# A nanobody against a Naegleria cyclin-dependent kinase regulatory subunit

The target is the cyclin-dependent kinases regulatory subunit from Naegleria, and the binder is a 124-residue nanobody. All structures here are models, and the effects on binding are estimates that no experiment has tested.

Target sequence: MSEDISKEFNYSDKYYDDQNEYRHVTLPREFGNRVFKHFDGKLLAEEEWRGIGIEMSRGWVHYGYSPSEHHILLFYRKFSGNGVTPRVKQEQQYQKIIEERETL

Starting nanobody: QVQLQESGGGLVQAGGSLRLSCATSTHRLRASQMAWFRQAPGKEREFVAVLSILEDSTDYANSVKNRFTISRDNAKNTVYLQMNSLKPEDTAVYYCAASKSYRKSRRPESYANWGQGTQVTVSS

Backbone model:
Amino acid sequence: MSEDISKEFNYSDKYYDDQNEYRHVTLPREFGNRVFKHFDGKLLAEEEWRGIGIEMSRGWVHYGYSPSEHHILLFYRKFSGNGVTPRVKQEQQYQKIIEERETL
Amino acid sequence: QVQLQESGGGLVQAGGSLRLSCATSTHRLRASQMAWFRQAPGKEREFVAVLSILEDSTDYANSVKNRFTISRDNAKNTVYLQMNSLKPEDTAVYYCAASKSYRKSRRPESYANWGQGTQVTVSS
Repeated sequence: MSEDISKEFNYSDKYYDDQNEYRHVTLPREFGNRVFKHFDGKLLAEEEWRGIGIEMSRGWVHYGYSPSEHHILLFYRKFSGNGVTPRVKQEQQYQKIIEERETL
Repeated sequence: QVQLQESGGGLVQAGGSLRLSCATSTHRLRASQMAWFRQAPGKEREFVAVLSILEDSTDYANSVKNRFTISRDNAKNTVYLQMNSLKPEDTAVYYCAASKSYRKSRRPESYANWGQGTQVTVSS
């Protein structure tokens, strides 16, 4: 029986700063660990993260792995939308970050 | 762009063994799967074996099952095809191929990068 591991990927909601939108993609832990090991912890080009089964619209850039949770890949894209209200949402997230005495 | 280079081909008597190697032009293999195909004169390119690094699994054509083994050495960025119990019908040019897709495929069109090939000739 062939199972498509990509159906198990979890795509976060988007979050924002002044210039970019962000999201993270959580892979199943064992698969994600193989990804991290195979790419030697390096960043994945678009063709590479599409090749591992991640499906997102154009423009997303892999910029990191979550600390201690290498099966979680971090993405950003330059924000160019006009009708989005990211400032309201990000103000609340910023208050959480400012309260961060605890690492992620 | 990944450059692939096969080696290890040659002339061998039926029943013999050969080990083919496929190395990248870079020191890091970033493809998510590697495969071997072969092509005899006047025939279409035929699937031989595939290894998916991220699925940690392999697949083989029925004609080579239990005789050929695909494996890899991450330290050397090299994929191998061990060919045992060789037969004259195994005579062909053998190509390695790479795909960034994690899903194993027997189809040549699923592979974007190809080596130039190495000749294997099995005499009776």

Residues are numbered sequentially along each chain, without an antibody numbering scheme. The starting design meets a largely helical surface with all three of its CDR loops. In CDR1, R30 lies against the target's F39 and E48, and the backbone of A31 hydrogen-bonds to the target's H38. In CDR2, I53 and L54 rest on the target helix that carries H38. In CDR3, K100 touches the target's E47, Y102 sits on a hydrophobic patch, and R103 forms a salt bridge with the target's D4.

Each candidate is made from the reference, the best design so far, and compared with it. Mutations are always in the binder.

## CDR3 and CDR1

The first candidate is Y102→Q. The tyrosine packs against the target's I5, F31, I52 and G53 and hydrogen-bonds to D4, while its backbone pairs with that of G51. Predicted binding is far weaker, and the starting design remains the reference. The model finds no reliable placement for the mutant, probably because a flexible polar amide cannot cover the patch as a ring does.

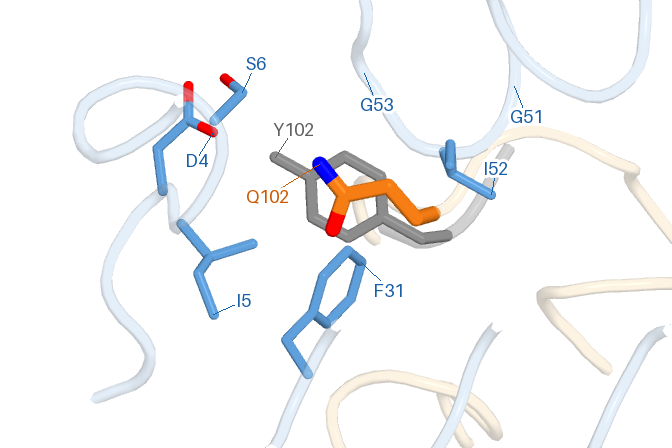
Y102→Q, with the old side chain in gray, the new one in orange and target residues, including D4, I5, F31 and I52, in blue. The close-ups each come from a single predicted structure, whose polar contacts are dashed; the description keeps to bonds found in a majority of the models.

R30→G removes an arginine that leans on the target's F39 and forms a salt bridge with E48. Predicted binding is about the same, and the mutation is not kept. Glycine makes no lasting contact, but the binder's R28 picks up the E48 salt bridge and a hydrogen bond to the target's L43 backbone, which may make up for the loss.

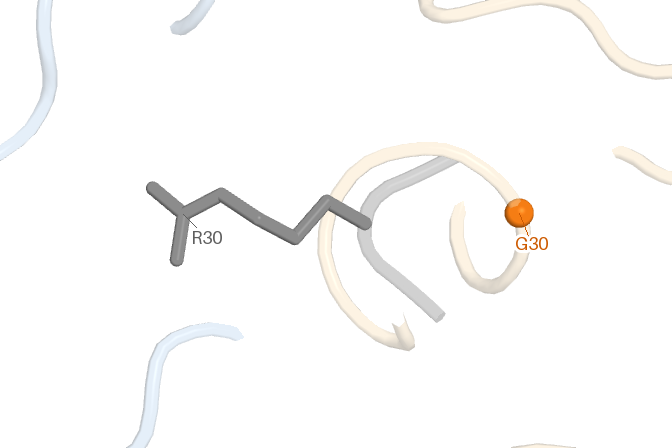
R30→G, with the old binder laid onto the new pose and no target residue near enough to draw.

R30→D + Y102→S changes both the arginine beside the target's E48 and the ring on its I5, F31 and I52. The pair comes out far behind in the prediction, with no dependable pose. An acid near E48 and a small polar group over the hydrophobic patch could each be costly, and this candidate cannot separate them.

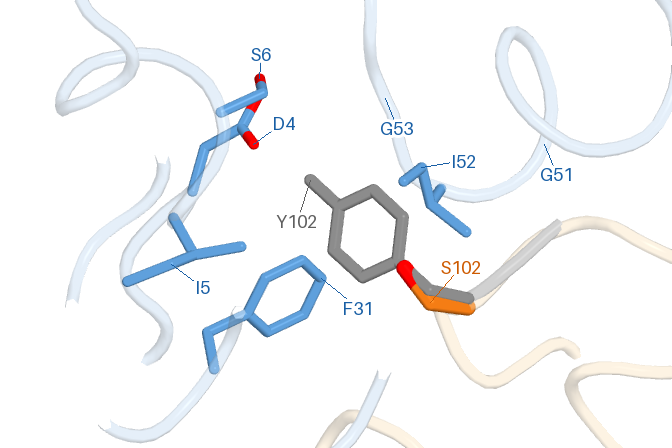
Y102→S, with the variant laid onto the earlier pose beside the target's D4, I5, F31 and I52.

Y102→N puts a short amide in place of the same ring on the target's I5, F31 and I52. By the model, this candidate is much less likely to bind. Its position on the target is uncertain, and as with glutamine, the likely cause is the loss of a broad, flat packing surface.

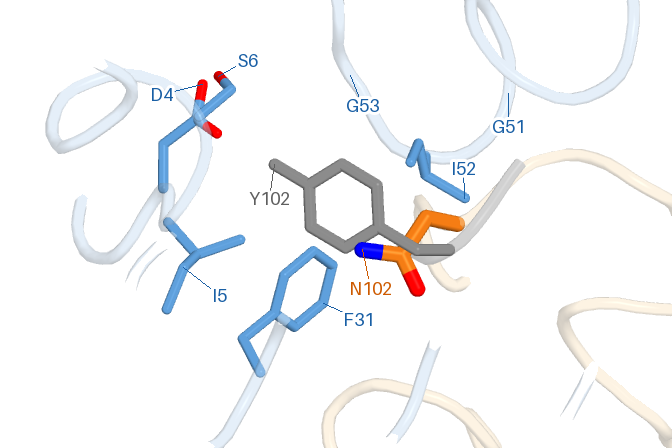
Y102→N near the target's D4, I5, F31 and I52.

K100→A shortens a lysine that packs against the target's E47 without a salt bridge. The modelled interaction gets stronger, and this becomes the reference. Alanine still touches E47, and CDR1 shifts: the binder's L29 now packs on E47 and E48, while R30 gives up its E48 salt bridge and hydrogen-bonds to the H38 backbone. The smaller side chain may leave room for the loop to settle.

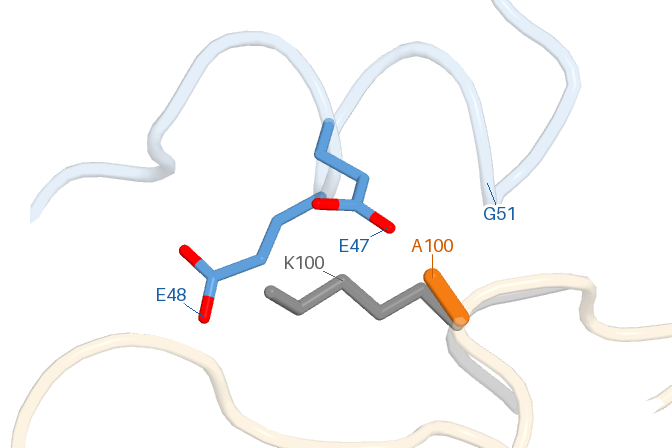
K100→A beside the target's E47, E48 and G51.

R30→S is tried in this new setting, where the arginine packs on the target's H38 and F39, pairs with D40, and has hydrogen bonds to the H38 backbone and, through its own backbone, to E48. The mutation is predicted to impair binding and is dropped. Serine holds no steady contact, and the binder's L29 and A100 lose their packing too. Arginine seems to matter more in this arrangement than it did at the start.

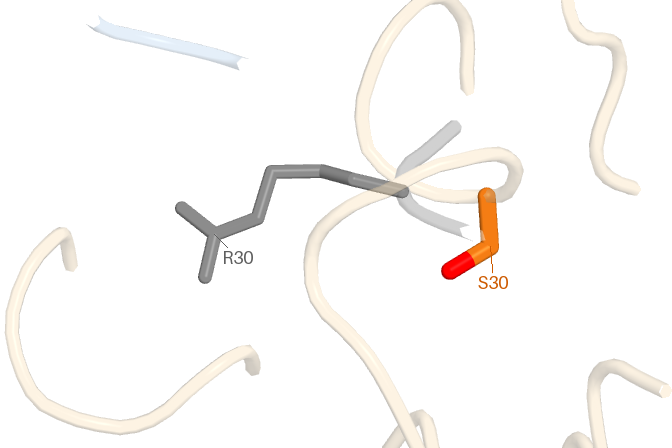
R30→S, with the old binder laid onto the new pose and no target residue within drawing range.

## CDR2 and CDR1 along the H38 helix

L54→G strips away a leucine that nestles among the target's F31, R34, V35, H38 and I52, with its backbone hydrogen-bonded to R34. Predicted binding is much weaker, and the model cannot settle on a pose. Glycine presumably leaves this largely hydrophobic hollow empty and loosens the loop.

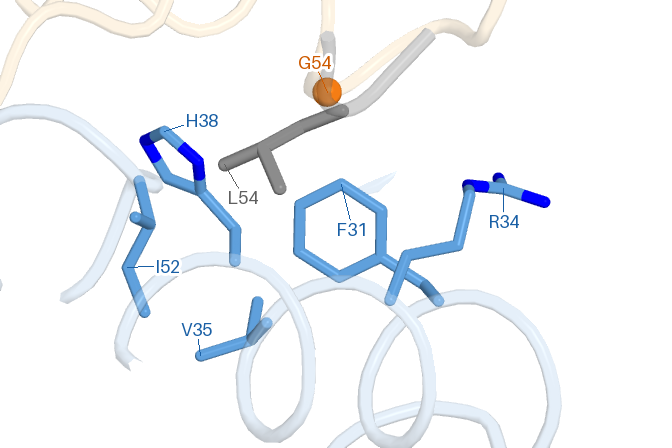
L54→G, with the variant laid onto the earlier pose among the target's F31, R34, V35, H38 and I52.

L29→I + L54→I exchanges two leucines for their isomer, one lying on the target's E47 and E48 and the other in that hollow. The candidate comes out ahead in the prediction, and both mutations carry forward. I29 keeps the same partners. I54 keeps F31, V35, H38 and the backbone bond to R34, but no longer packs on R34 or I52. Branching near the backbone may steady the loops, though neither mutation can be credited alone.

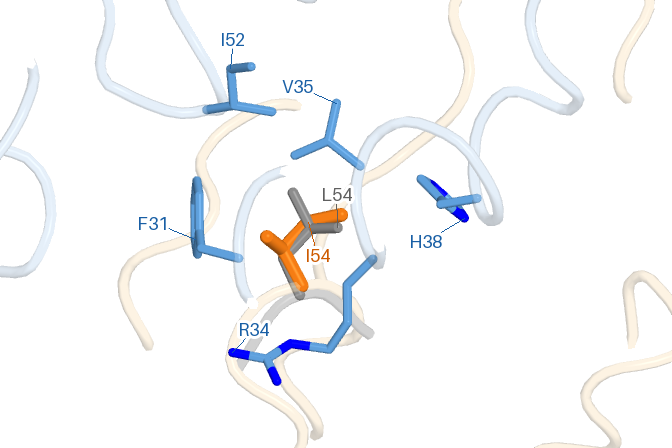
L54→I beside the target's F31, R34, V35, H38 and I52.

A31→P alters a residue whose contact is a backbone hydrogen bond to the target's H38. Predicted binding is stronger, so proline joins the reference. The bond survives and no new contact appears. Proline restricts the backbone, which may hold CDR1 in a shape that suits the target.

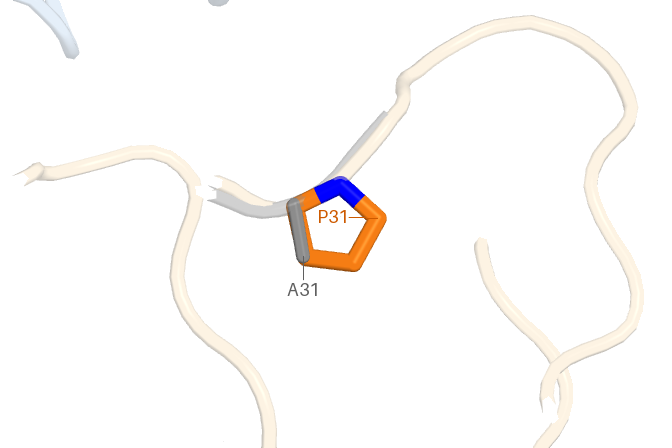
A31→P, with no target residue close enough to be shown.

R30→S returns, now next to the proline, with the arginine still engaging the target's H38, F39, D40 and E48. The modelled interaction gets weaker, and arginine stays. Serine retains packing on F39 and the backbone bond to E48 but loses H38 and the D40 salt bridge, suggesting that the long, charged side chain adds something beyond the loop's backbone.

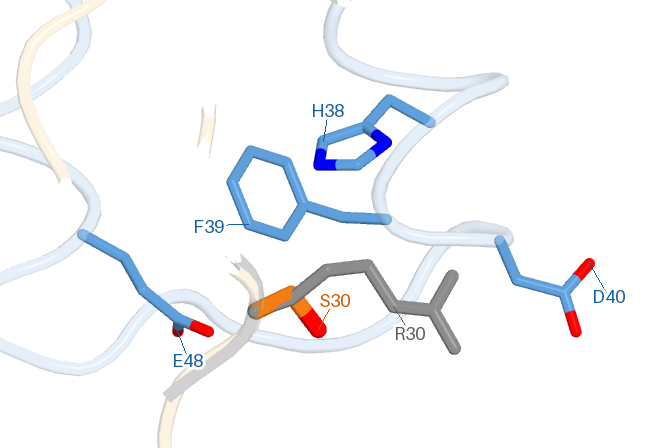
R30→S near the target's H38, F39, D40 and E48.

## The sites around G51, F31 and E48

S101→F + Y102→F enlarges a serine that only grazes the target's G51 and removes the hydroxyl through which the tyrosine bonds to D4. By the model, the pair is less likely to bind and is set aside. F101 packs on G51, while F102 keeps the hydrophobic contacts and adds G53 but loses the D4 bond. Either the added bulk or the missing bond could be responsible.

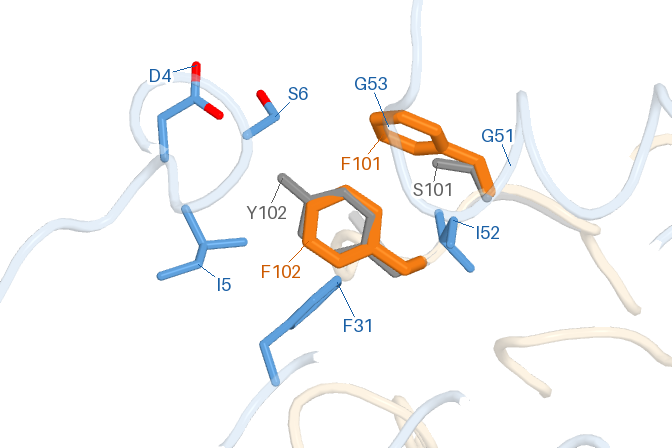
S101→F + Y102→F beside the target's D4, I5, F31, G51 and I52.

I54→G removes the side chain now resting on the target's F31, V35 and H38. This is predicted to impair binding severely, and no trustworthy pose emerges. Together with the leucine result, it suggests that the hollow needs a hydrophobic side chain to fill it.

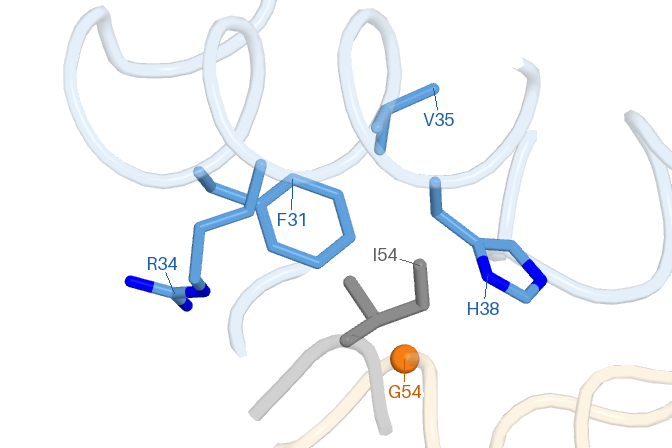
I54→G near the target's F31, R34, V35 and H38.

I29→R brings a positive charge to a position that packs against the target's E47 and E48. The candidate falls far behind in the prediction. Arginine lies on A45 and E48, loses E47 and forms no salt bridge. Despite their charge, these glutamates appear to serve here as a packing surface for a compact hydrophobic residue.

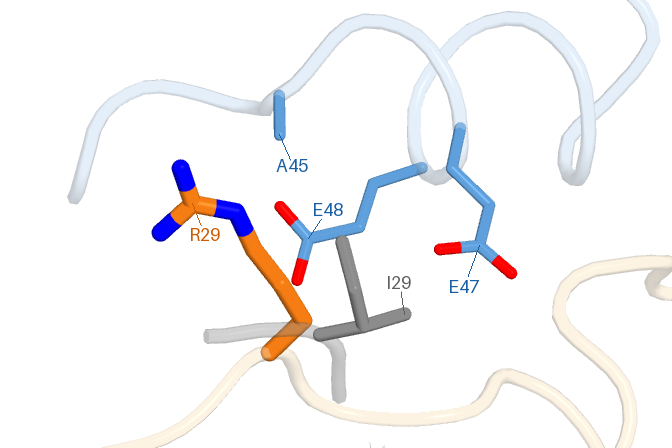
I29→R beside the target's A45, E47 and E48.

## Around R34 and H38

I53→L reshapes a CDR2 side chain that touches the target's H38. The modelled interaction strengthens, and the candidate becomes the reference. Leucine still packs on H38, and the binder's D56 gains a salt bridge with the target's R34. A small adjustment of the loop may be what brings those charges together.

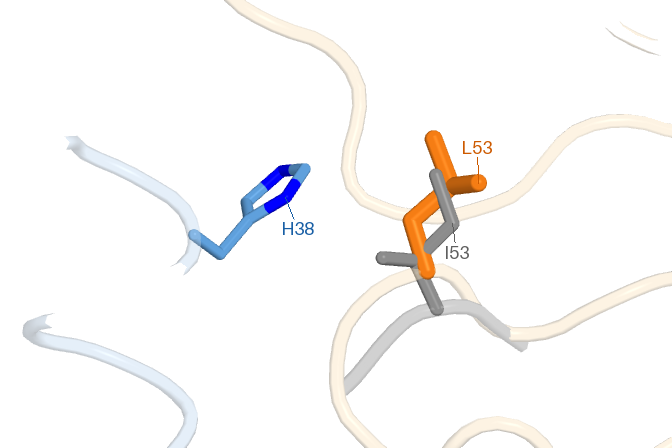
I53→L against the target's H38.

Q33→S shortens a CDR1 residue that has no steady contact with the target. The mutation is predicted to improve binding and is kept. Serine makes no steady contact either, so the interface contacts do not explain the gain.

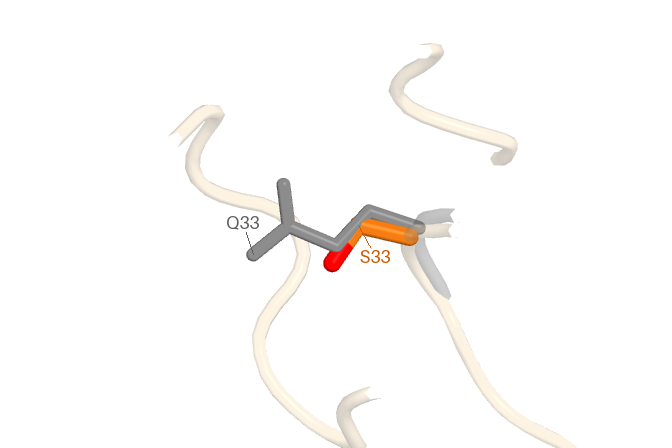
Q33→S, with no target residue near enough to appear.

## CDR3 and the adjoining CDR1 surface

Y102→H offers a smaller, more polar ring. In the current reference, the tyrosine packs on the target's I5, F31 and I52 and keeps its backbone bond to G51, but no longer bonds to D4. Predicted binding is essentially unchanged, and tyrosine stays. Histidine loses I5 but holds F31, I52 and G51. Set against the earlier amides, this suggests that a flat aromatic shape matters more than strict hydrophobicity.

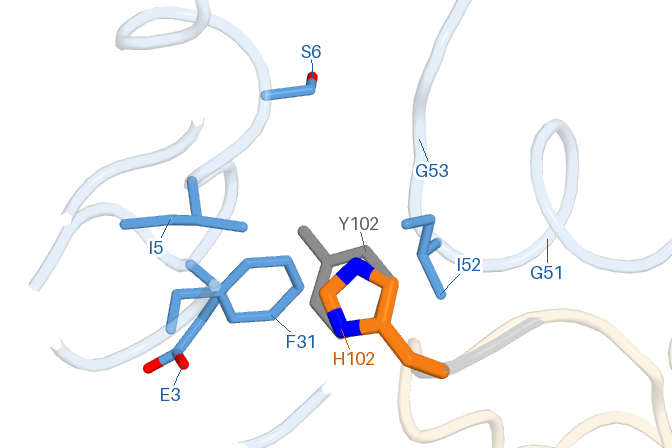
Y102→H near the target's I5, F31, G51 and I52.

S110→D adds a negative charge at a CDR3 position that stays clear of the target. The prediction comes out about level, and the reference stands. Aspartate also finds no partner on the target, which probably explains the lack of effect.

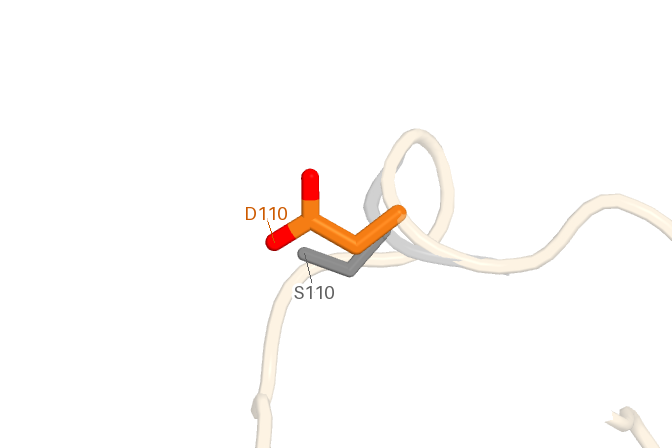
S110→D, with no target residue close enough to draw.

S32→F + A100→W places large rings where serine skims the target's H38, F39 and I52 and alanine packs on E47. Predicted binding is far weaker, and neither is kept. F32 contacts H38, F39, E48, G51 and I52, but W100 only brushes G51. The binder's I29 moves from E47 to F39, and R30 loses F39 and its backbone bond to E48. The bulk seems to displace CDR1, though the two rings' effects cannot be told apart.

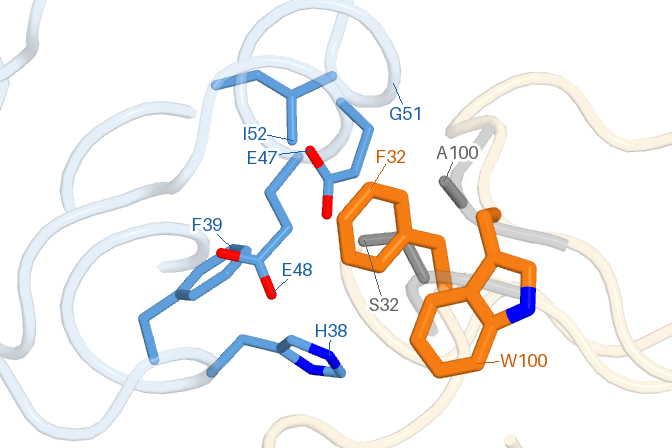
S32→F + A100→W among the target's H38, F39, E47, E48, G51 and I52.

Y102→F, this time alone, removes the hydroxyl from the ring on the target's I5, F31 and I52. The modelled interaction is about as strong as before, so tyrosine is retained. Phenylalanine preserves that packing and the G51 backbone bond, making the hydroxyl look dispensable. This points toward S101→F as the cost in the earlier pair, with some doubt because the tyrosine still bonded to D4 then.

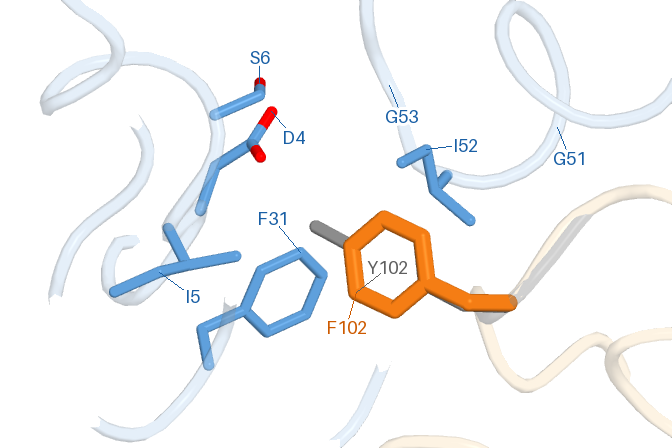
Y102→F beside the target's I5, F31, G51 and I52.

## The resulting interface

The best design carries L29→I + A31→P + Q33→S + I53→L + L54→I + K100→A. It comes out far ahead of the start in the prediction, and its interface is modelled with confidence.

Final nanobody: QVQLQESGGGLVQAGGSLRLSCATSTHRIRPSSMAWFRQAPGKEREFVAVLSLIEDSTDYANSVKNRFTISRDNAKNTVYLQMNSLKPEDTAVYYCAASASYRKSRRPESYANWGQGTQVTVSS

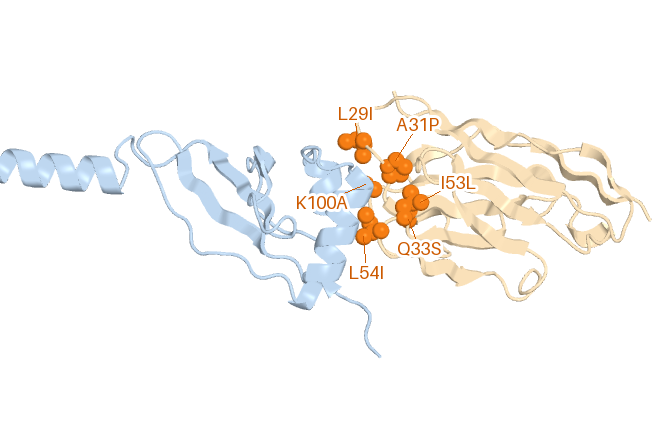
The whole final complex, with the target in pale blue, the binder in pale orange and the side chains that differ from the start as orange spheres.

The predictions favor two anchors around the target's F31. One is an aromatic ring at binder position 102, covering F31 and I52 with its backbone bonded to G51; tyrosine, phenylalanine and histidine perform similarly. The other is a branched hydrophobic residue at binder position 54, against the target's F31, V35 and H38.

Around these, the model prefers a compact hydrophobic residue at binder position 29 on the target's E47 and E48, and arginine at 30 along H38 and F39. It also favors proline at 31, serine at 33, leucine at 53 and alanine at 100. At the rim, the final model pairs the binder's D56 with the target's R34 and R103 with D4, while framework residue K76 reaches the target's K37 and H38, though none of these binder residues is tested by mutation.

The predictions argue against glycine at binder position 54, amides at 102, arginine at 29 and, once CDR1 has shifted, serine at 30. Large rings at 32, 100 and 101 also look risky, although each is tried only as part of a pair.